Mutating a nanobody against the FAD assembly factor SdhE

The target was SdhE from Alphaproteobacteria, a small protein that helps attach FAD to succinate dehydrogenase.

Target sequence: MAEPAHLSPRLARAKFRAWHRGTREADYMFGCYFDTFHTAWDEAALAWFEALLEEEDVDVLAWALGTAEPPVRLQGGQMDALRKFDYVSI

Starting nanobody: QVQLVESGGGLVQAGGSLRLSCAASGFTSPIVLMAWFRRAPGKEREFVAAILVRSDFTFYTDSVKGRFTISRDHAKNTVSLQMNSLRPEDTAVYYCATRTSDSINNYWGQGTRVTVSA

The site on SdhE combined helical residues, including R24, E25, Y28, L61, A64, L65, R83 and K84, with loop residues such as G66, T67, F85, D86, V88 and I90. Numbering here runs sequentially along each chain and follows no antibody scheme. All structures and binding changes below were predicted by computation, and none was observed in an experiment. Each mutant was compared with its parent sequence, the best design up to that point.

Applied to the starting nanobody, L52F in CDR2 was predicted to disfavor binding strongly. The leucine had rested against target F85 and V88, and the mutant could not be placed reliably on SdhE. A rigid ring may have been hard to accommodate there.

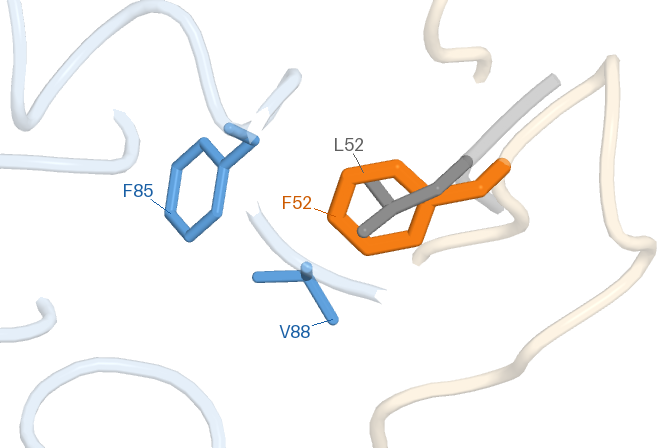
L52F beside target F85 and V88, with the old side chain gray, the new one orange and target residues blue. Only one of the repeated predictions is pictured each time, with dashes for its possible hydrogen bonds; the text goes by what most predictions agree on, which may be fewer bonds.

With L33I in CDR1 and R99L in CDR3, affinity was expected to fall sharply. L33 had touched target F85, while R99 had hydrogen-bonded to the backbone of target A64 and R83. No trustworthy complex emerged. A leucine side chain cannot make those bonds, though either mutation could have been responsible.

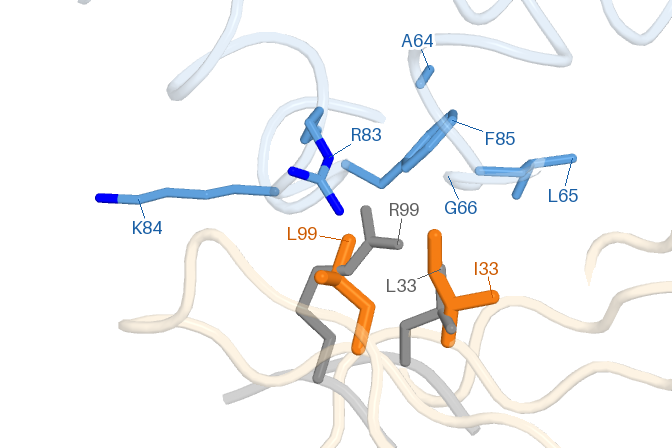
L33I and R99L with target A64, R83 and F85.

The CDR2 pair L52Y and F57Y was computed to be unfavorable. Y52 kept the leucine's contacts, reached target Y28 and bonded to the backbone of target E25. Y57 also bonded to E25 but left target V88 and I90, while binder F59 lost target L61 and F85. The new polar contacts apparently did not repay the lost hydrophobic packing.

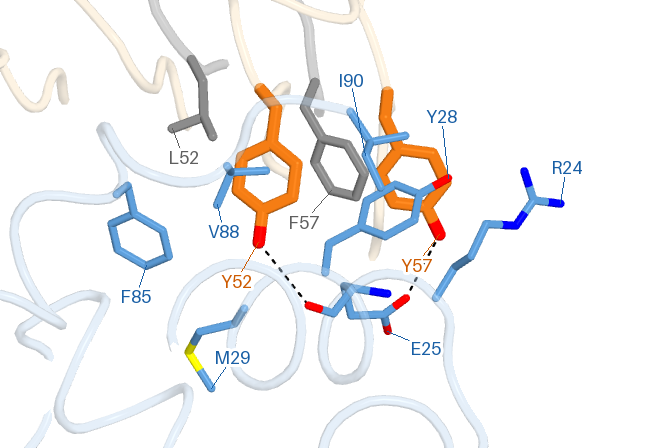
L52Y and F57Y among target E25, Y28, F85, V88 and I90.

Made in the parent sequence, F57V and T58R disfavored binding in the model. F57 had spread across target R24, E25, Y28, V88 and I90, whereas the smaller valine reached only Y28. R58 lost the threonine's backbone bond to target R24 and found no lasting partner. Either loss could have mattered.

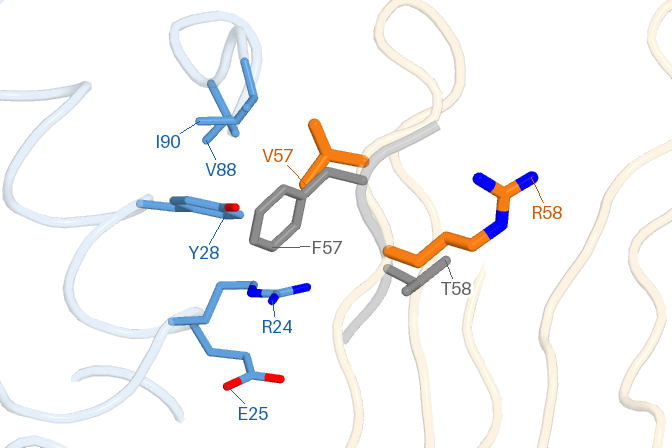
F57V and T58R facing target R24, E25, Y28, V88 and I90.

When the binder carried I104N in CDR3, its predicted affinity held about steady. Asparagine stayed against target D80 and added hydrogen bonds to it and, through its own backbone, to target R83. Such bonds may merely have replaced bonds to water. The starting design remained the parent sequence.

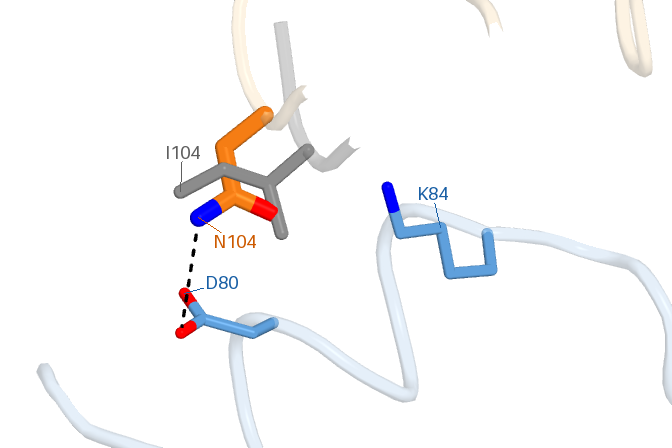
I104N near target D80 and K84.

L33Y with I104D was favorable in the prediction, and both were carried forward. Y33 kept target F85 and extended to target L65, packing against it and hydrogen-bonding to its backbone. D104 gave up target D80 and made a backbone bond to target R83. Binder V32, F47 and W108 also gained contacts with target F85, L61 and T67, respectively. Tyrosine seemed suited to a greasy patch with exposed backbone, but this mutant alone could not assign the credit.

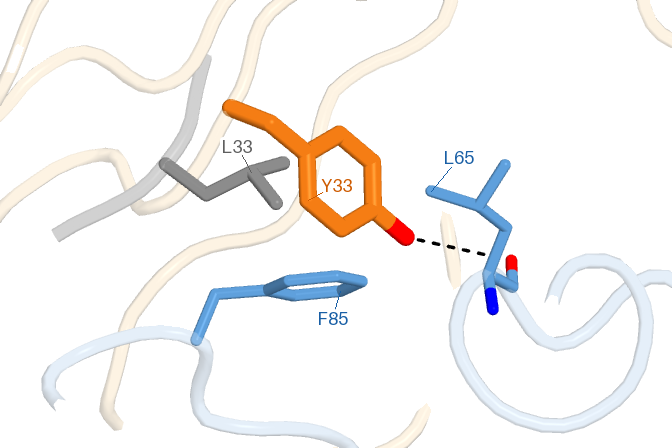
L33Y beside target L65 and F85.

Applied to the new parent sequence, V32F in CDR1 was predicted to disfavor binding heavily. The ring lay against target K84 instead of F85, and binder F47 and F57 lost target L61 and E25, respectively. Its bulk may have nudged the whole interface out of position.

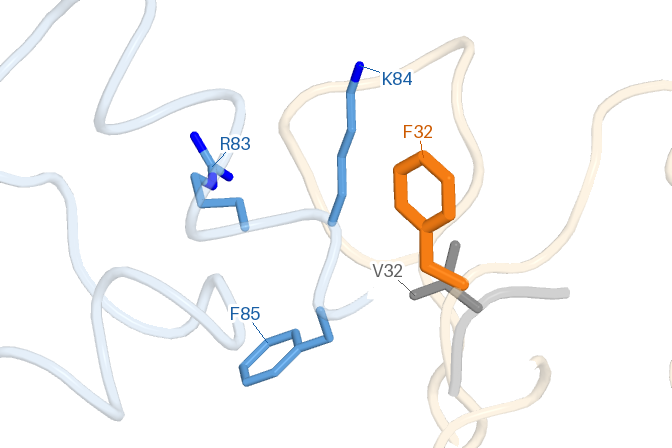
V32F near target R83, K84 and F85.

With R54Y in CDR2, modelled affinity dropped steeply. Arginine had hydrogen-bonded to the backbone of target D86, whereas tyrosine only leaned on that residue. Losing the bond, along with a positive charge near an acidic side chain, was a plausible cause.

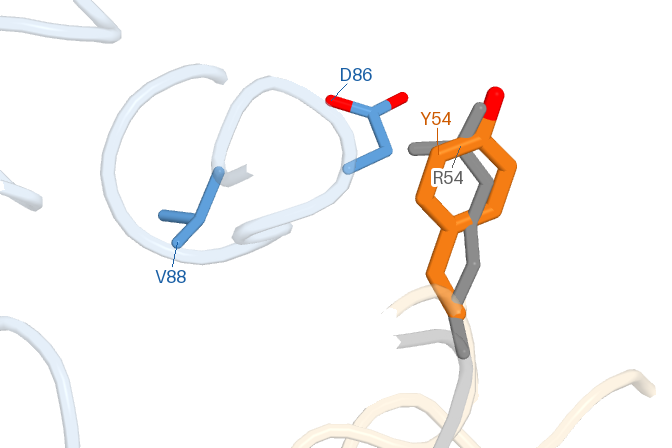
R54Y beside target D86 and V88.

R99V was computed to be very unfavorable. Valine made no lasting contact, so the bonds to the backbone of target A64 and R83 disappeared, as did binder N106's bond to target L65. Arginine's reach and hydrogen-bond donors apparently outweighed the cost of sitting near the positive charge of target R83.

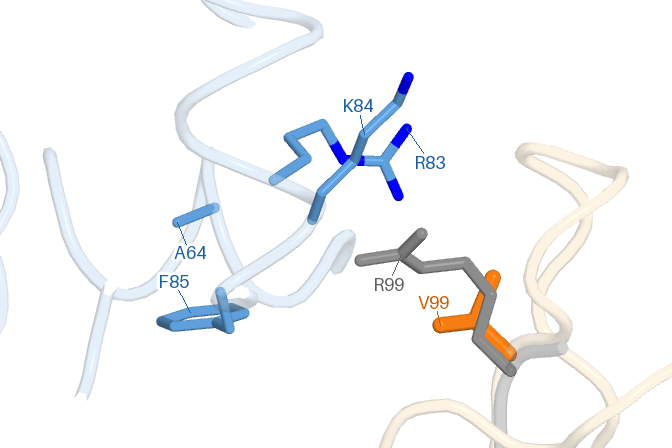
R99V with target A64, R83, K84 and F85.

Introduced together, V32Y and R99W were predicted to disfavor binding. Y32 traded target F85 for K84, as phenylalanine had. W99 lay against target R83 and K84 without arginine's backbone bonds. New bonds from binder Y33 and N106 to target R83 seemingly did not compensate.

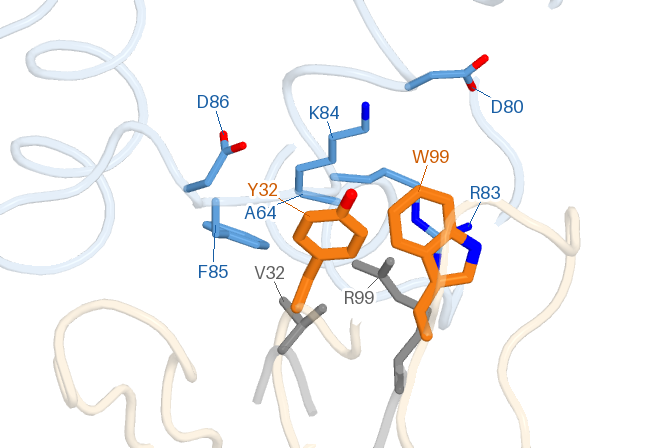
V32Y and R99W among target A64, R83, K84 and F85.

For a binder carrying N106Y in CDR3, affinity was expected to fall. Tyrosine preserved the bond to the backbone of target L65 and added packing there. However, binder V32 lost target F85, F47 lost target L61, and Y60 lost its backbone bond to target E25. The local gain may have come at the expense of the wider fit.

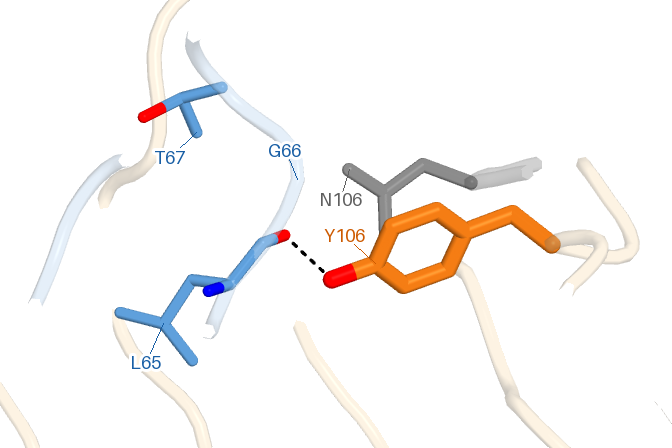
N106Y along target L65, G66 and T67.

Y33V with the reversion D104I was unfavorable in the model. Valine still touched target F85 but no longer reached L65. I104 recovered target D80 and kept the backbone bond to target R83, which suggested, without proving, that the damage came from position 33.

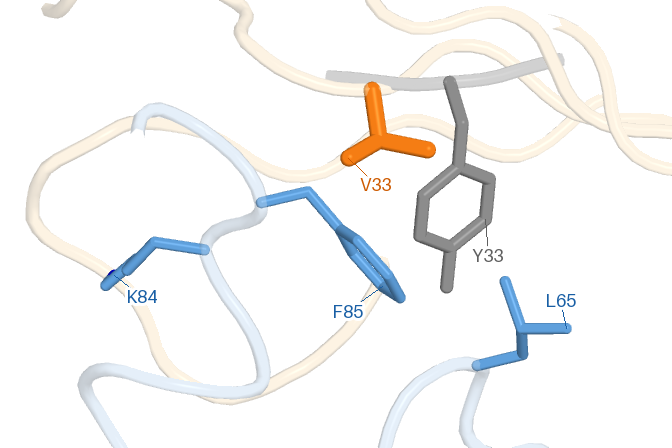
Y33V with target L65, K84 and F85.

Applied to the parent sequence, V32I was predicted to favor binding, and it was kept. Isoleucine held target F85 while adding K84, and binder S101 regained a backbone bond to that lysine. One extra carbon seemed enough to span both residues, where the aromatic side chains had abandoned F85.

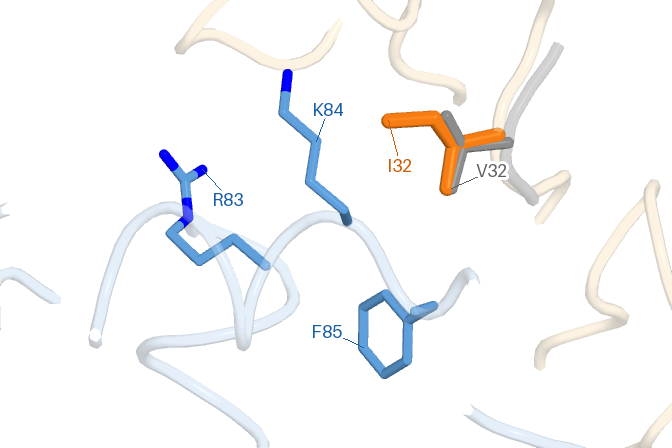
V32I near target R83, K84 and F85.

With Y33K and L52M, affinity was expected to fall a long way. The old side chains had together covered target L65, F85 and V88, and the mutant had no dependable binding orientation. Placing a charge on that hydrophobic surface was a likely problem, although methionine's role could not be separated.

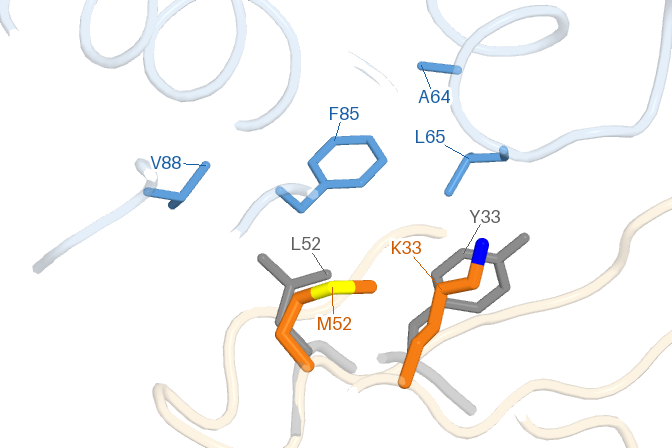
Y33K and L52M with target A64, L65, F85 and V88.

S55I in CDR2 had essentially no predicted effect and was not retained. Serine had only grazed target V88 and I90. Isoleucine settled against V88, and binder R54 gained bonds to the target backbone, but F57 lost target E25 and D104 lost a salt bridge with target R83. The changes may have cancelled out.

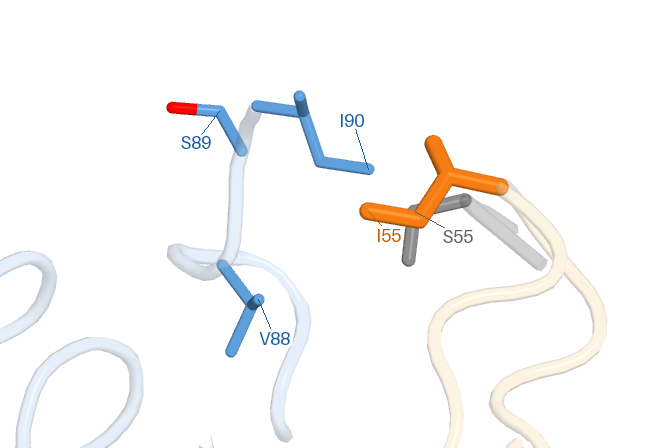
S55I along target V88, S89 and I90.

Added to the parent sequence, the CDR2 mutations D56W and F59K strongly disfavored modelled binding. D56 had scarcely met target I90, whereas F59 had packed against target E25, L61 and F85. No convincing complex formed, so the loss of that ring was only a suspected cause.

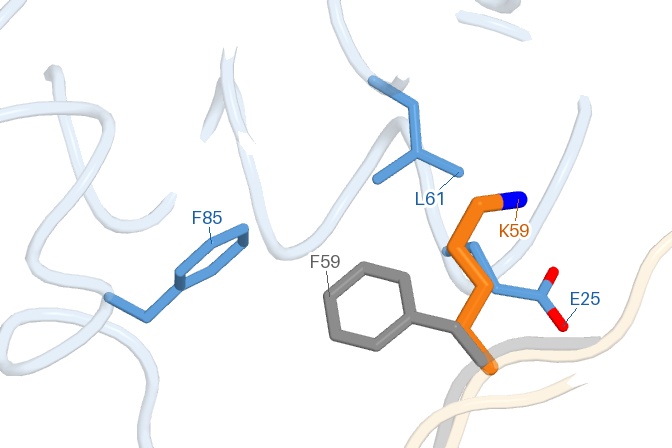
F59K laid onto the earlier design's pose, with target E25, L61 and F85.

When the binder carried I31L in CDR1 and N106L, its predicted affinity rose, and both mutations were kept. Position 31 had no steady contact before or after. L106 exchanged the bond to target L65 for packing against target G66, while binder R99 picked up a bond to the L65 backbone. Binder S101 and W108 lost their contacts with target K84 and T67, so the contacts did not clearly explain the gain.

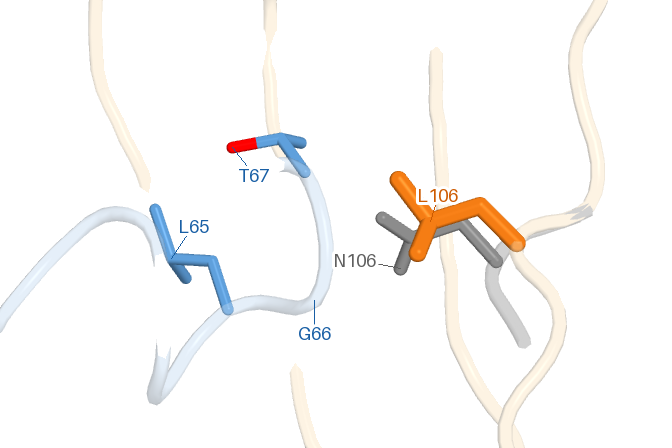
N106L along target L65, G66 and T67.

The reversion Y33L was computed to be highly unfavorable. Leucine retained target F85 but lost both the packing and the hydrogen bond at target L65. Binder I32 also came off target F85, and L106 off target G66. This single mutation isolated the tyrosine's value, which probably lay in bridging L65 and F85.

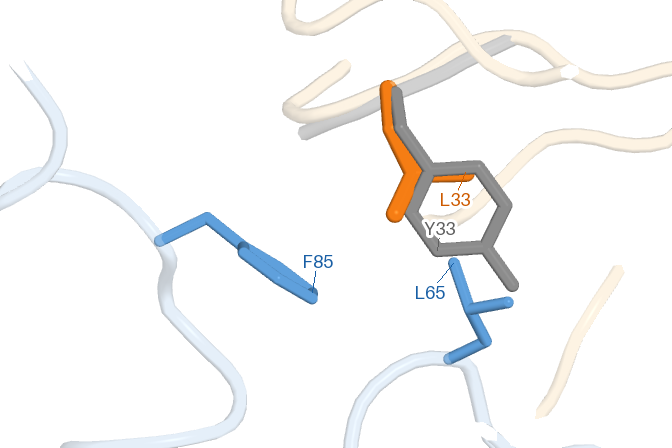
Y33L beside target L65 and F85.

The best design overall carried I31L, V32I, L33Y, I104D and N106L. It was predicted to bind far better than the start, with a confidently modelled interface.

Final sequence: QVQLVESGGGLVQAGGSLRLSCAASGFTSPLIYMAWFRRAPGKEREFVAAILVRSDFTFYTDSVKGRFTISRDHAKNTVSLQMNSLRPEDTAVYYCATRTSDSDNLYWGQGTRVTVSA

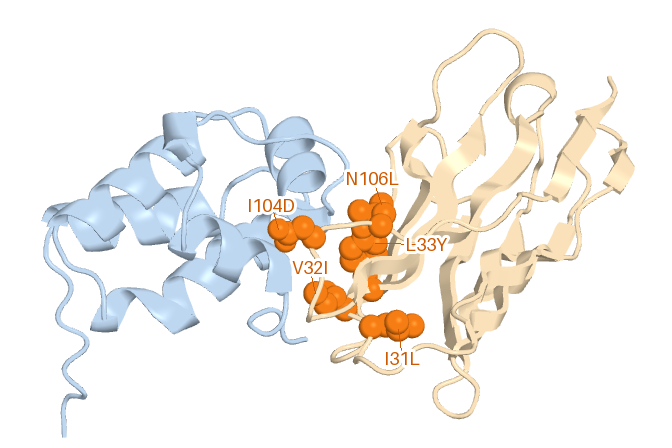
The final complex, with SdhE pale blue, the nanobody pale orange and side chains that differ from the start as orange spheres.

Taken together, the predictions favored hydrophobic cover over target L61, L65, F85 and V88, bordered by hydrogen bonds to the target backbone. On the binder, the clearest preferences were tyrosine at 33, a medium branched side chain such as isoleucine at 32, and long hydrogen-bonding arginines at 54 and 99. Binder L52, F57 and F59 supplied broad packing, supported by framework F47 and a salt bridge from binder K65 to target E25. Evidence for binder F57, F59, L31, D104 and L106 came only from paired mutations and was less certain.

The predictions argued against aromatic rings at binder positions 32, 52 and 106, shorter side chains at 33, and replacing either arginine. They also gave little reward to a new local contact when established packing was lost elsewhere.